The target is a DUF6705 domain-containing protein from Dysgonomonas, and the binder is a nanobody; residues are numbered sequentially along each chain.

Target sequence: MKKQIIFLITFIISFSSFSQKVSRLSNDFKILEGTWVATSGNKSYEITFVKGTIYEKDMKITLESIFGSIKYLENNKVIKTTDINDLKSIALAVFSRDDDRKFEISYSEKDNNAVIYGKVYFDISADGKTAHWYMLRKNPILESTKDNFDIPKELVFTKKPVTKSQSNDQVIPHFEFPEK

Starting nanobody sequence: EVQLLESGGGLVQPGGSLRLSCAASGRTGGLFYVGWFRQAPGKGREFVATIRVYSGTTYYGDSVKGRFTISRDNSKNTAYLQMNSLRAEDTAVYYCAATNVFSDEFGDENAYFYWGQGTQVTVSS

Predicted complex (target, then binder):
Amino acid sequence: MKKQIIFLITFIISFSSFSQKVSRLSNDFKILEGTWVATSGNKSYEITFVKGTIYEKDMKITLESIFGSIKYLENNKVIKTTDINDLKSIALAVFSRDDDRKFEISYSEKDNNAVIYGKVYFDISADGKTAHWYMLRKNPILESTKDNFDIPKELVFTKKPVTKSQSNDQVIPHFEFPEK
Amino acid sequence: EVQLLESGGGLVQPGGSLRLSCAASGRTGGLFYVGWFRQAPGKGREFVATIRVYSGTTYYGDSVKGRFTISRDNSKNTAYLQMNSLRAEDTAVYYCAATNVFSDEFGDENAYFYWGQGTQVTVSS
Repeated sequence: MKKQIIFLITFIISFSSFSQKVSRLSNDFKILEGTWVATSGNKSYEITFVKGTIYEKDMKITLESIFGSIKYLENNKVIKTTDINDLKSIALAVFSRDDDRKFEISYSEKDNNAVIYGKVYFDISADGKTAHWYMLRKNPILESTKDNFDIPKELVFTKKPVTKSQSNDQVIPHFEFPEK
Repeated sequence: EVQLLESGGGLVQPGGSLRLSCAASGRTGGLFYVGWFRQAPGKGREFVATIRVYSGTTYYGDSVKGRFTISRDNSKNTAYLQMNSLRAEDTAVYYCAATNVFSDEFGDENAYFYWGQGTQVTVSS
């Protein structure tokens, strides 16, 4: 009996990550969450970042990550919206060790059955109200690939104020791998 | 900010084996796939194999299934490609590639943002 209790405690402690949450996020991902707006000429872009999860079915692991959706506007009319539940609208966040306000985002767009990928720096200001969006140049190995993105490579975003209904009614994305 | 370093390339006879290594350094905590592409002389790049970092799920190109095995040592941030039953058509520069793209497009080179400089594998009698 005592040996079984010790085994169970050791097993529980050894598998204290039974929830198996692995976070791709640093300490301060909350500053990224919310809706950000940028304008360039007659076009504007609304990006909404939300925390969500990915379930790795074979290993029973839940991954925490940030997901993003985008509204594309022209002349203040929404002309295109990505689906937050589409895996290809995922934004990834990677923090540097020296600054929790600097993010790397994996951005993608569907273009006629192809997916176009871009790596973006999203550097949030000290007051948290603005962010610099800068899409990196492709690795020279991939130089010949298409990069006709519907969003400009460089923008300044401004964070929208949080409302009660937005904070309470956010859809939390959940994905399950492997699907193929 | 992620650096990839391949090693283990060389000259081998047909039917032989090689093991390639890809050591990742820098901000590796966000990586989702680590894998291999190859480019034979005068040809485009071909997907070889990749591993999903968090689950260990492996994927292979059709030309290497059953002969190549990809694996990873999480404690060393190193991926390995065991290449068995090598053929002349496996002669290529092998590139380690990695991405933080969260996608089911595991074989699309455009999704991989980080690349090594390549290591030569030559299969010749």

The structures and outcomes described here come from computation, not measurement, and may not reflect real binding.

## Step 1: R52H

R52H replaced an arginine in the binder's CDR2 with histidine in the starting design, which was the first running best. Predicted affinity was far lower, and the edit was dropped. In the starting design, R52 formed a salt bridge with the target's E56 and also lay against E56 and F177. With histidine, the model no longer placed the residue reliably, so no new contacts can be described. A likely reason is that histidine is shorter and mostly uncharged, and so a poor stand-in for an arginine that pairs with an acid and also covers an aromatic ring.

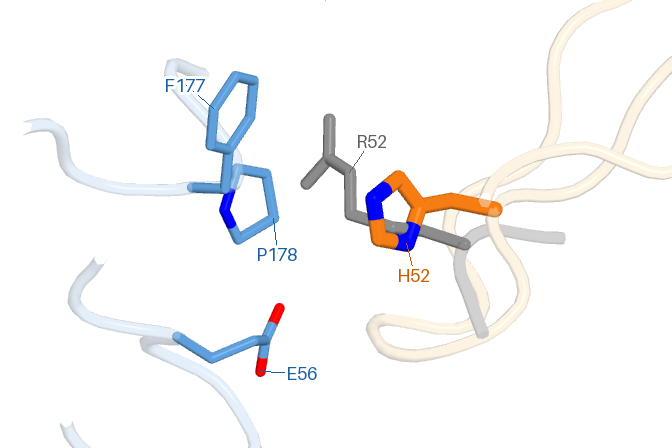
R52H in close-up, with the old side chain in gray, the new one in orange and the target's E56, F177 and P178 in blue. The close-ups each come from a single predicted structure, whose polar contacts are dashed; only those that persist from model to model count as bonds in the text.

## Step 2: D108E

The second edit, D108E, lengthened an acidic side chain in the binder's CDR3 while keeping its charge. Predicted binding was about the same, and the running best stayed as it was. D108 had made only light contact with the target's V115 and Y117, and E108 made no lasting contact at all. Small changes appeared elsewhere in CDR3: N100 now touched the target's F95, S103 lay against Y117, and E105 hydrogen-bonded to Y117, while F102 lost its contact with I90. The likely reason for so little effect is that the original side chain contributed little to begin with.

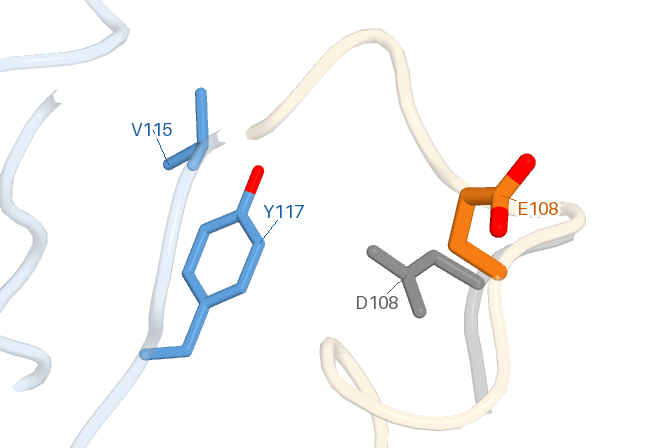
D108E in close-up, beside the target's V115 and Y117.

## Step 3: R52K

R52K returned to the CDR2 arginine, this time keeping the positive charge. The calculation disfavored it, though less severely than R52H, and it was not carried forward. K52 still formed a salt bridge with the target's E56 and added one with D58, but its contact with F177 was gone. The binder also shifted on the target: S55 moved from E56 to D58, R27 left S96, and F102 left I90. Charge alone was therefore not enough here. Arginine's larger, flatter end group may matter because it can serve the acid and the neighboring aromatic ring together, which would fit both edits tried at this position.

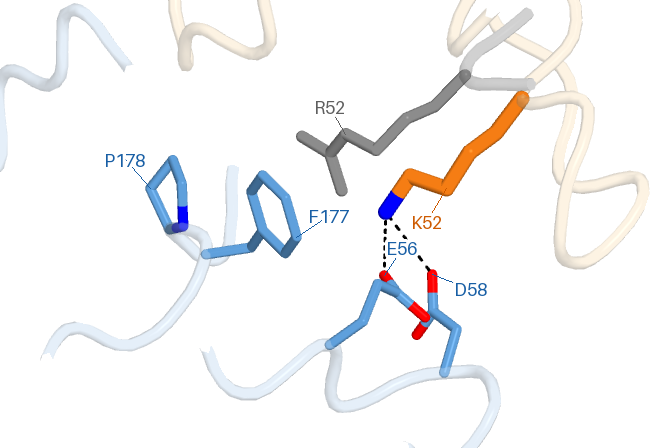
R52K in close-up, with the target's E56, D58, F177 and P178.

## Step 4: S55E, D104N

Two edits were made together: S55E in CDR2 and D104N in CDR3. The result was a large predicted loss, and neither was kept. In the running best, S55 rested against the target's E56, and D104 made slight contact with K88. Neither replacement was placed with confidence, so the new contacts are unknown. Both edits look unfavorable on charge: S55E brings a second acid towards E56, and D104N removes a negative charge near a lysine. This step cannot show which of them did the damage.

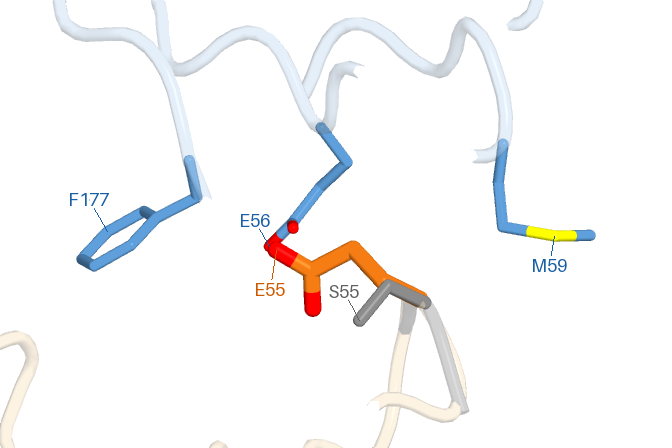
S55E in close-up, laid onto the earlier design's pose, with the target's E56, M59 and F177.

## Step 5: Y114K

In Y114K, a CDR3 tyrosine became lysine. Predicted affinity was lower, and the running best was unchanged. Y114 had hydrogen-bonded to the target's E104 while lying against K119. K114 replaced the hydrogen bond with a salt bridge to E104, but it also put its positive charge close to that of K119. Elsewhere, S103 lost its hydrogen bond to Y117, and F102 its contact with I90. The new salt bridge evidently did not compensate, perhaps because lysine is repelled by K119, where the uncharged tyrosine was not.

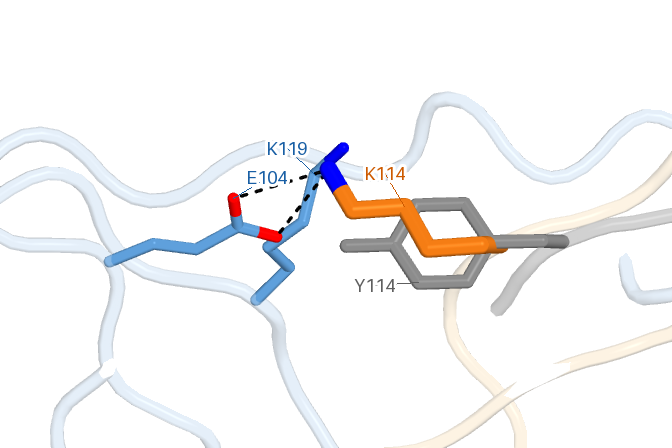
Y114K in close-up, between the target's E104 and K119.

## Step 6: D108K

D108K revisited the lightly engaged CDR3 aspartate and reversed its charge. Even so, the predicted change was negligible, and the edit was not adopted. Like E108 before it, K108 made no lasting contact with the target, and D108's faint touch on V115 and Y117 disappeared. Nearby, E105 gained contact with V115 and a hydrogen bond to Y117, and the side chain of N110 hydrogen-bonded to the backbone of V115. F102 again lost I90. That neither a longer acid nor a base mattered suggests a side chain too loosely engaged for its charge to count.

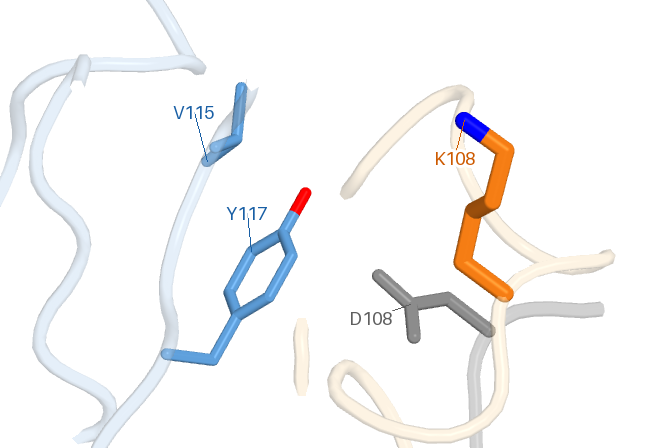
D108K in close-up, beside the target's V115 and Y117.

## Step 7: S55G

S55G removed the small polar side chain at position 55 of CDR2. Predicted binding was stronger, and the edit was carried forward, so the running best now had G55. The contacts do not account for the gain. S55 had rested against the target's E56, while G55 only grazed E56 and M59. Two contacts elsewhere were also lost, R27 with S96 and F102 with I90. One possible reason is size: glycine, with no side chain beyond a hydrogen, may let this part of the loop sit more comfortably against the target.

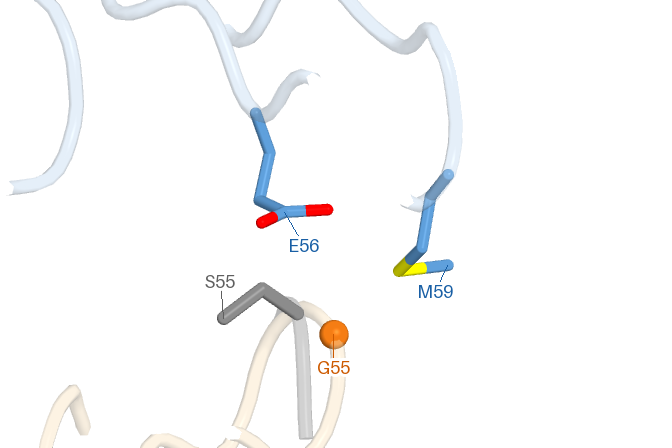
S55G in close-up, near the target's E56 and M59.

## Step 8: R27K, T57R

This step paired R27K in CDR1 with T57R in CDR2. The calculation rated the pair level with the running best, which was retained. R27 had formed a salt bridge with the target's D98 while sitting close to the like-charged R97. K27 gave up that salt bridge, and its side chain hydrogen-bonded to the backbone of R97 instead. T57 had touched K180, whereas R57 formed salt bridges with D58 and E179. Among the other changes, F32 reached I54 and F102 reached E176. A salt bridge lost at one position and others gained at the second may have roughly canceled out, though the two effects were not separated.

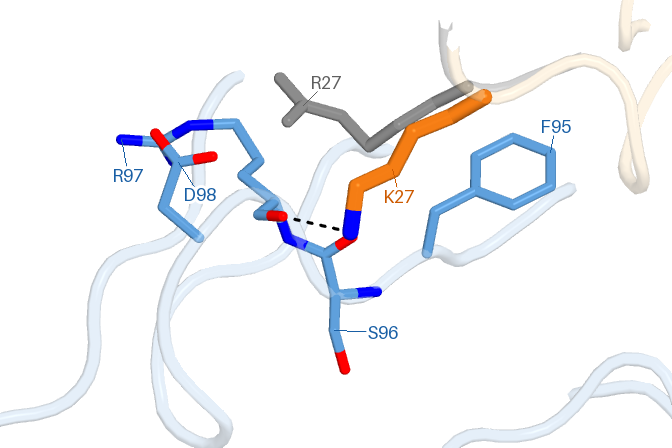
R27K in close-up, with the target's F95, S96, R97 and D98.

## Step 9: Y54V, V101I

Y54V in CDR2 and V101I in CDR3 were tried together, and predicted affinity fell. Neither was kept. Y54 had lain against the target's L63 and F177, but the smaller V54 reached only L63. I101 kept V101's contact with Y117 and added S106. N100, next to it, lost a hydrogen bond to E104. The loss of an aromatic side chain beside F177 is a plausible cause, but the lost hydrogen bond is another, and the step does not isolate either edit.

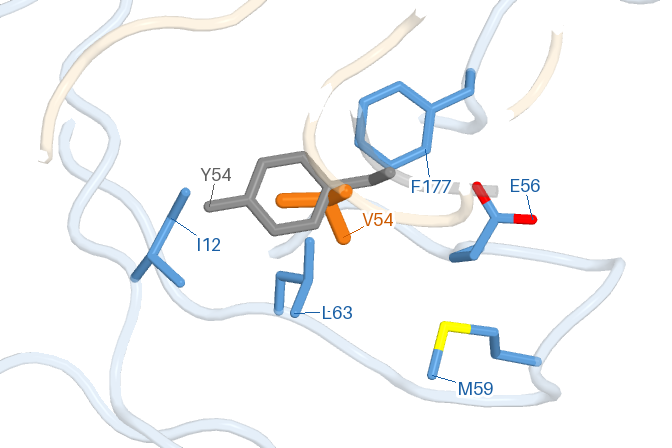
Y54V in close-up, with the target's I12, E56, M59, L63 and F177.

## Step 10: T57Y, T58D

T57Y and T58D changed neighboring CDR2 threonines. Predicted binding barely moved, and the running best stayed in place. T57 had touched only the target's K180. Y57 touched D58, E179 and K180 and hydrogen-bonded to D58. Neither T58 nor D58 of the binder made lasting contact with the target. Elsewhere, R27 gained S96, F32 gained I54 and R45 gained L142, while N110 lost T145. These extra contacts brought no predicted benefit, possibly because they lie at the edge of the interface, near the end of the target chain.

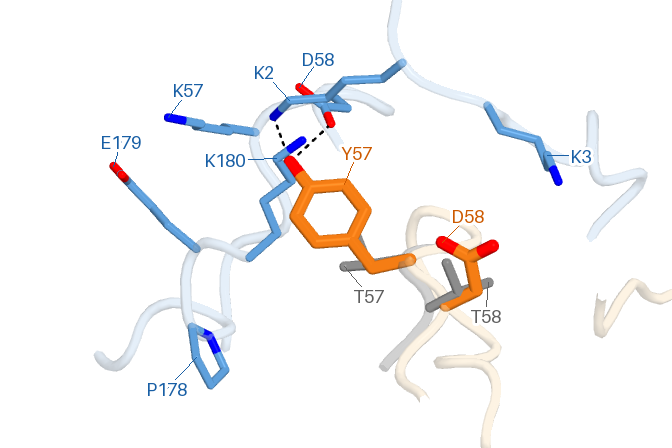
T57Y and T58D in close-up, with the target's K2, K3, K57, D58, P178, E179 and K180.

## Step 11: G55R, F102W

Here G55R placed a large, charged side chain on the CDR2 glycine, and F102W enlarged a CDR3 aromatic. The combination was strongly disfavored by the calculation and was rejected. G55 had only grazed the target's E56 and M59, while F102 was buried among I54, L87, L92, F175 and F177. Neither new side chain was placed reliably. Added bulk is the likely problem, since both edits enlarge a residue that sits close to the target, but the step cannot divide the blame.

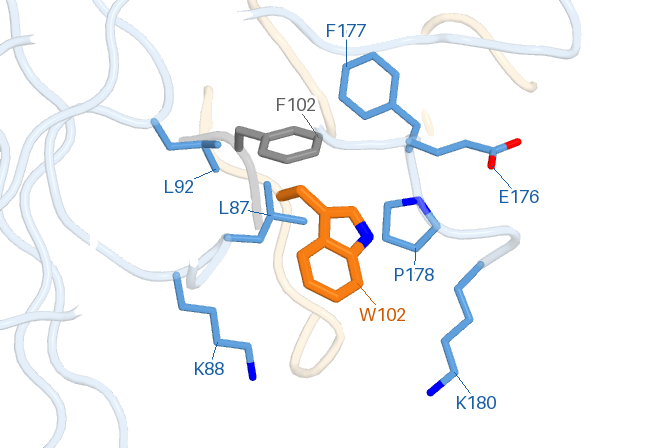
F102W in close-up, with the target's L87, K88, L92, E176, F177, P178 and K180.

## Step 12: F102V

F102V tested the same CDR3 phenylalanine alone, with a smaller side chain. It brought a predicted loss, and F102 remained in the running best. V102 kept its contacts with the target's I54 and F177 but lost those with L87, L92 and F175. E105 gained contact with K88, which did not make up the difference. The likely reason is that valine is still greasy but too small to fill the space that phenylalanine occupied.

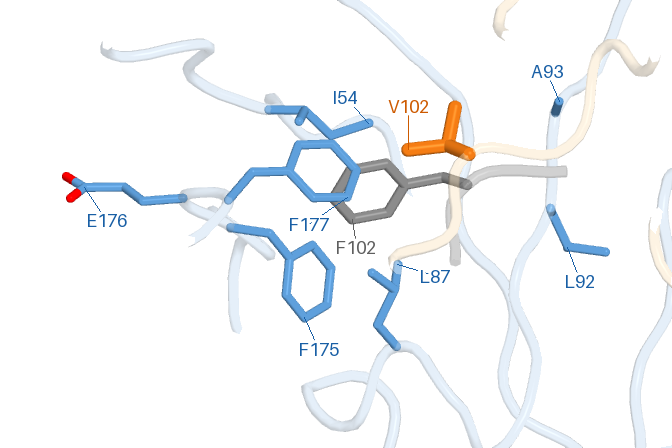
F102V in close-up, with the target's I54, L87, L92, A93, F175, E176 and F177.

## Step 13: A111L

In A111L, a small CDR3 alanine became leucine. Predicted binding was weaker, and the edit was not carried forward. The contacts only partly explain this. Both A111 and L111 lay against the target's Y117, and three contacts appeared elsewhere: F32 with I54, V101 with S106, and D104 with L87. The one recorded loss was N110's contact with T145. The bulkier leucine may have crowded a spot that suited alanine.

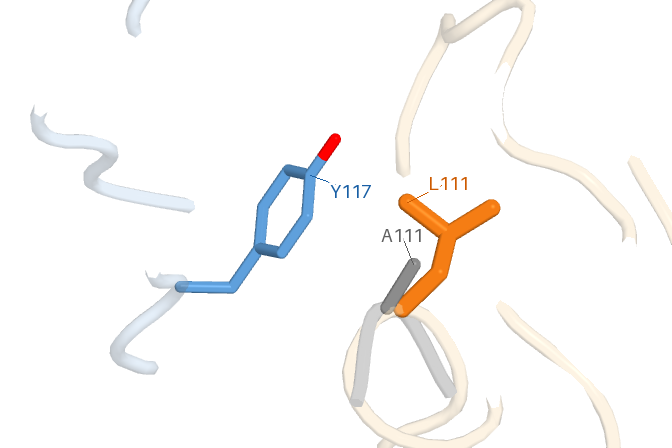
A111L in close-up, against the target's Y117.

## Step 14: D104N

D104N, previously tried alongside S55E, was now tested alone on the design with G55. Predicted affinity was essentially unchanged, so D104 stayed. D104 had formed a salt bridge with the target's K88; N104 lost it and lay against P178 instead. E105 gained contact with K88, and F32 with I54. The neighboring acid, E105, may have made up for the missing charge. The result also shifts suspicion for the large loss in step 4 towards S55E, although the two tests used different backgrounds.

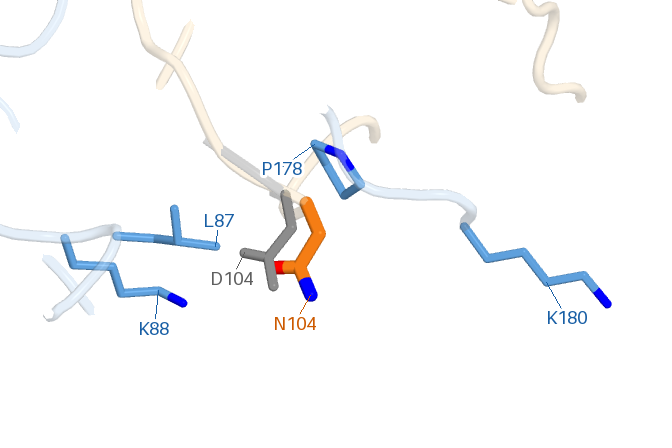
D104N in close-up, with the target's L87, K88, P178 and K180.

## Step 15: F32L, G56T

F32L in CDR1 and G56T in CDR2 were introduced together. Predicted binding was stronger, and both edits were carried forward. F32 had touched the target's L92 and F177; L32 kept F177 and exchanged L92 for L25. Neither G56 nor T56 made lasting contact. Elsewhere, the side chain of R27 hydrogen-bonded to the backbone of S96, and F102 gained P178. Leucine may simply suit this greasy patch better in shape, but the gain belongs to the pair, and T56 could have contributed without touching the target.

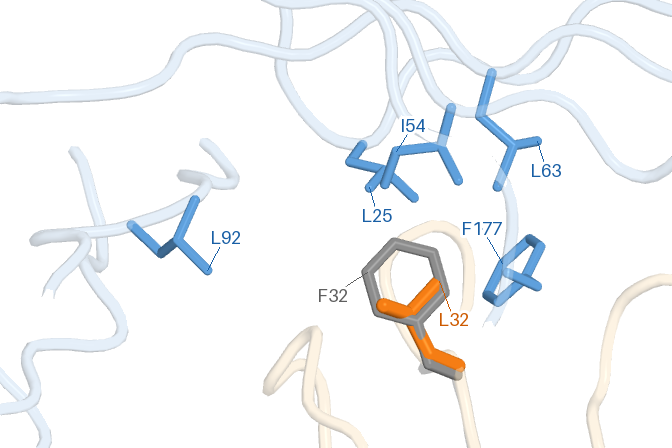
F32L in close-up, with the target's L25, I54, L63, L92 and F177.

## The overall best

The design from step 15 was the overall best, with predicted affinity higher than that of the starting nanobody. It carries three edits: S55G, F32L and G56T.

Final nanobody sequence: EVQLLESGGGLVQPGGSLRLSCAASGRTGGLLYVGWFRQAPGKGREFVATIRVYGTTTYYGDSVKGRFTISRDNSKNTAYLQMNSLRAEDTAVYYCAATNVFSDEFGDENAYFYWGQGTQVTVSS

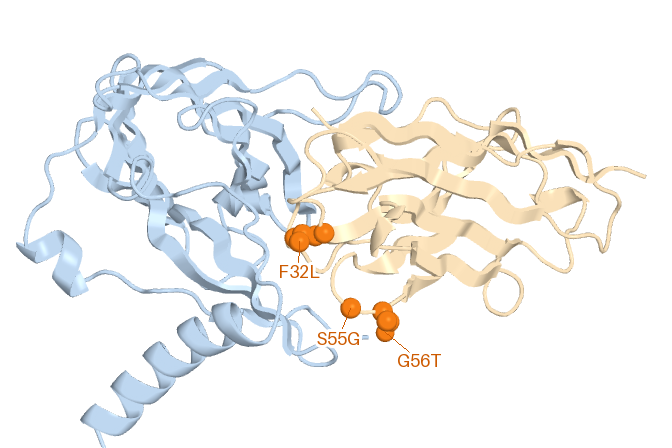
The whole final complex, with the target in pale blue, the binder in pale orange and the side chains that differ from the start as orange spheres.

## What this target wants from a binder

The predictions favor a large aromatic in CDR3 at the center of the interface. F102 sits among the target's I54, F67, L87, F175, F177 and P178. Valine there was too small, and tryptophan was part of a pair that failed badly, so phenylalanine is the safest choice.

In CDR2, they favor arginine at position 52, where it pairs with E56 and covers F177. Neither lysine nor histidine replaced it. Position 55, close to E56, favors glycine over serine. Glutamate and arginine there each appeared in a strongly disfavored pair, so bulk and charge are best avoided. Tyrosine at 54 probably helps through L63 and F177, though its only test was shared with V101I.

At the other end of CDR3, tyrosine at 114 suits a site with both an acid, E104, and a base, K119; lysine did worse. Position 111 favors small alanine over leucine. In CDR1, leucine at 32 looks favorable beside L25 and F177, but its gain cannot be separated from that of G56T.

Other positions appear more forgiving. Changes at 108 had little predicted effect, nor did D104N alone, and the paired edits involving 27, 57 and 58 came out even. R45, E105, F113 and W115 also touch the target in the final model, but none was varied, so their importance remains untested.

The broader lesson is that a new contact is not automatically a gain. K52 and K114 both formed salt bridges and still lost ground, while G55 gave up contact and gained. For this target, the predictions favor side chains that fit their whole surroundings over those that add a single attraction.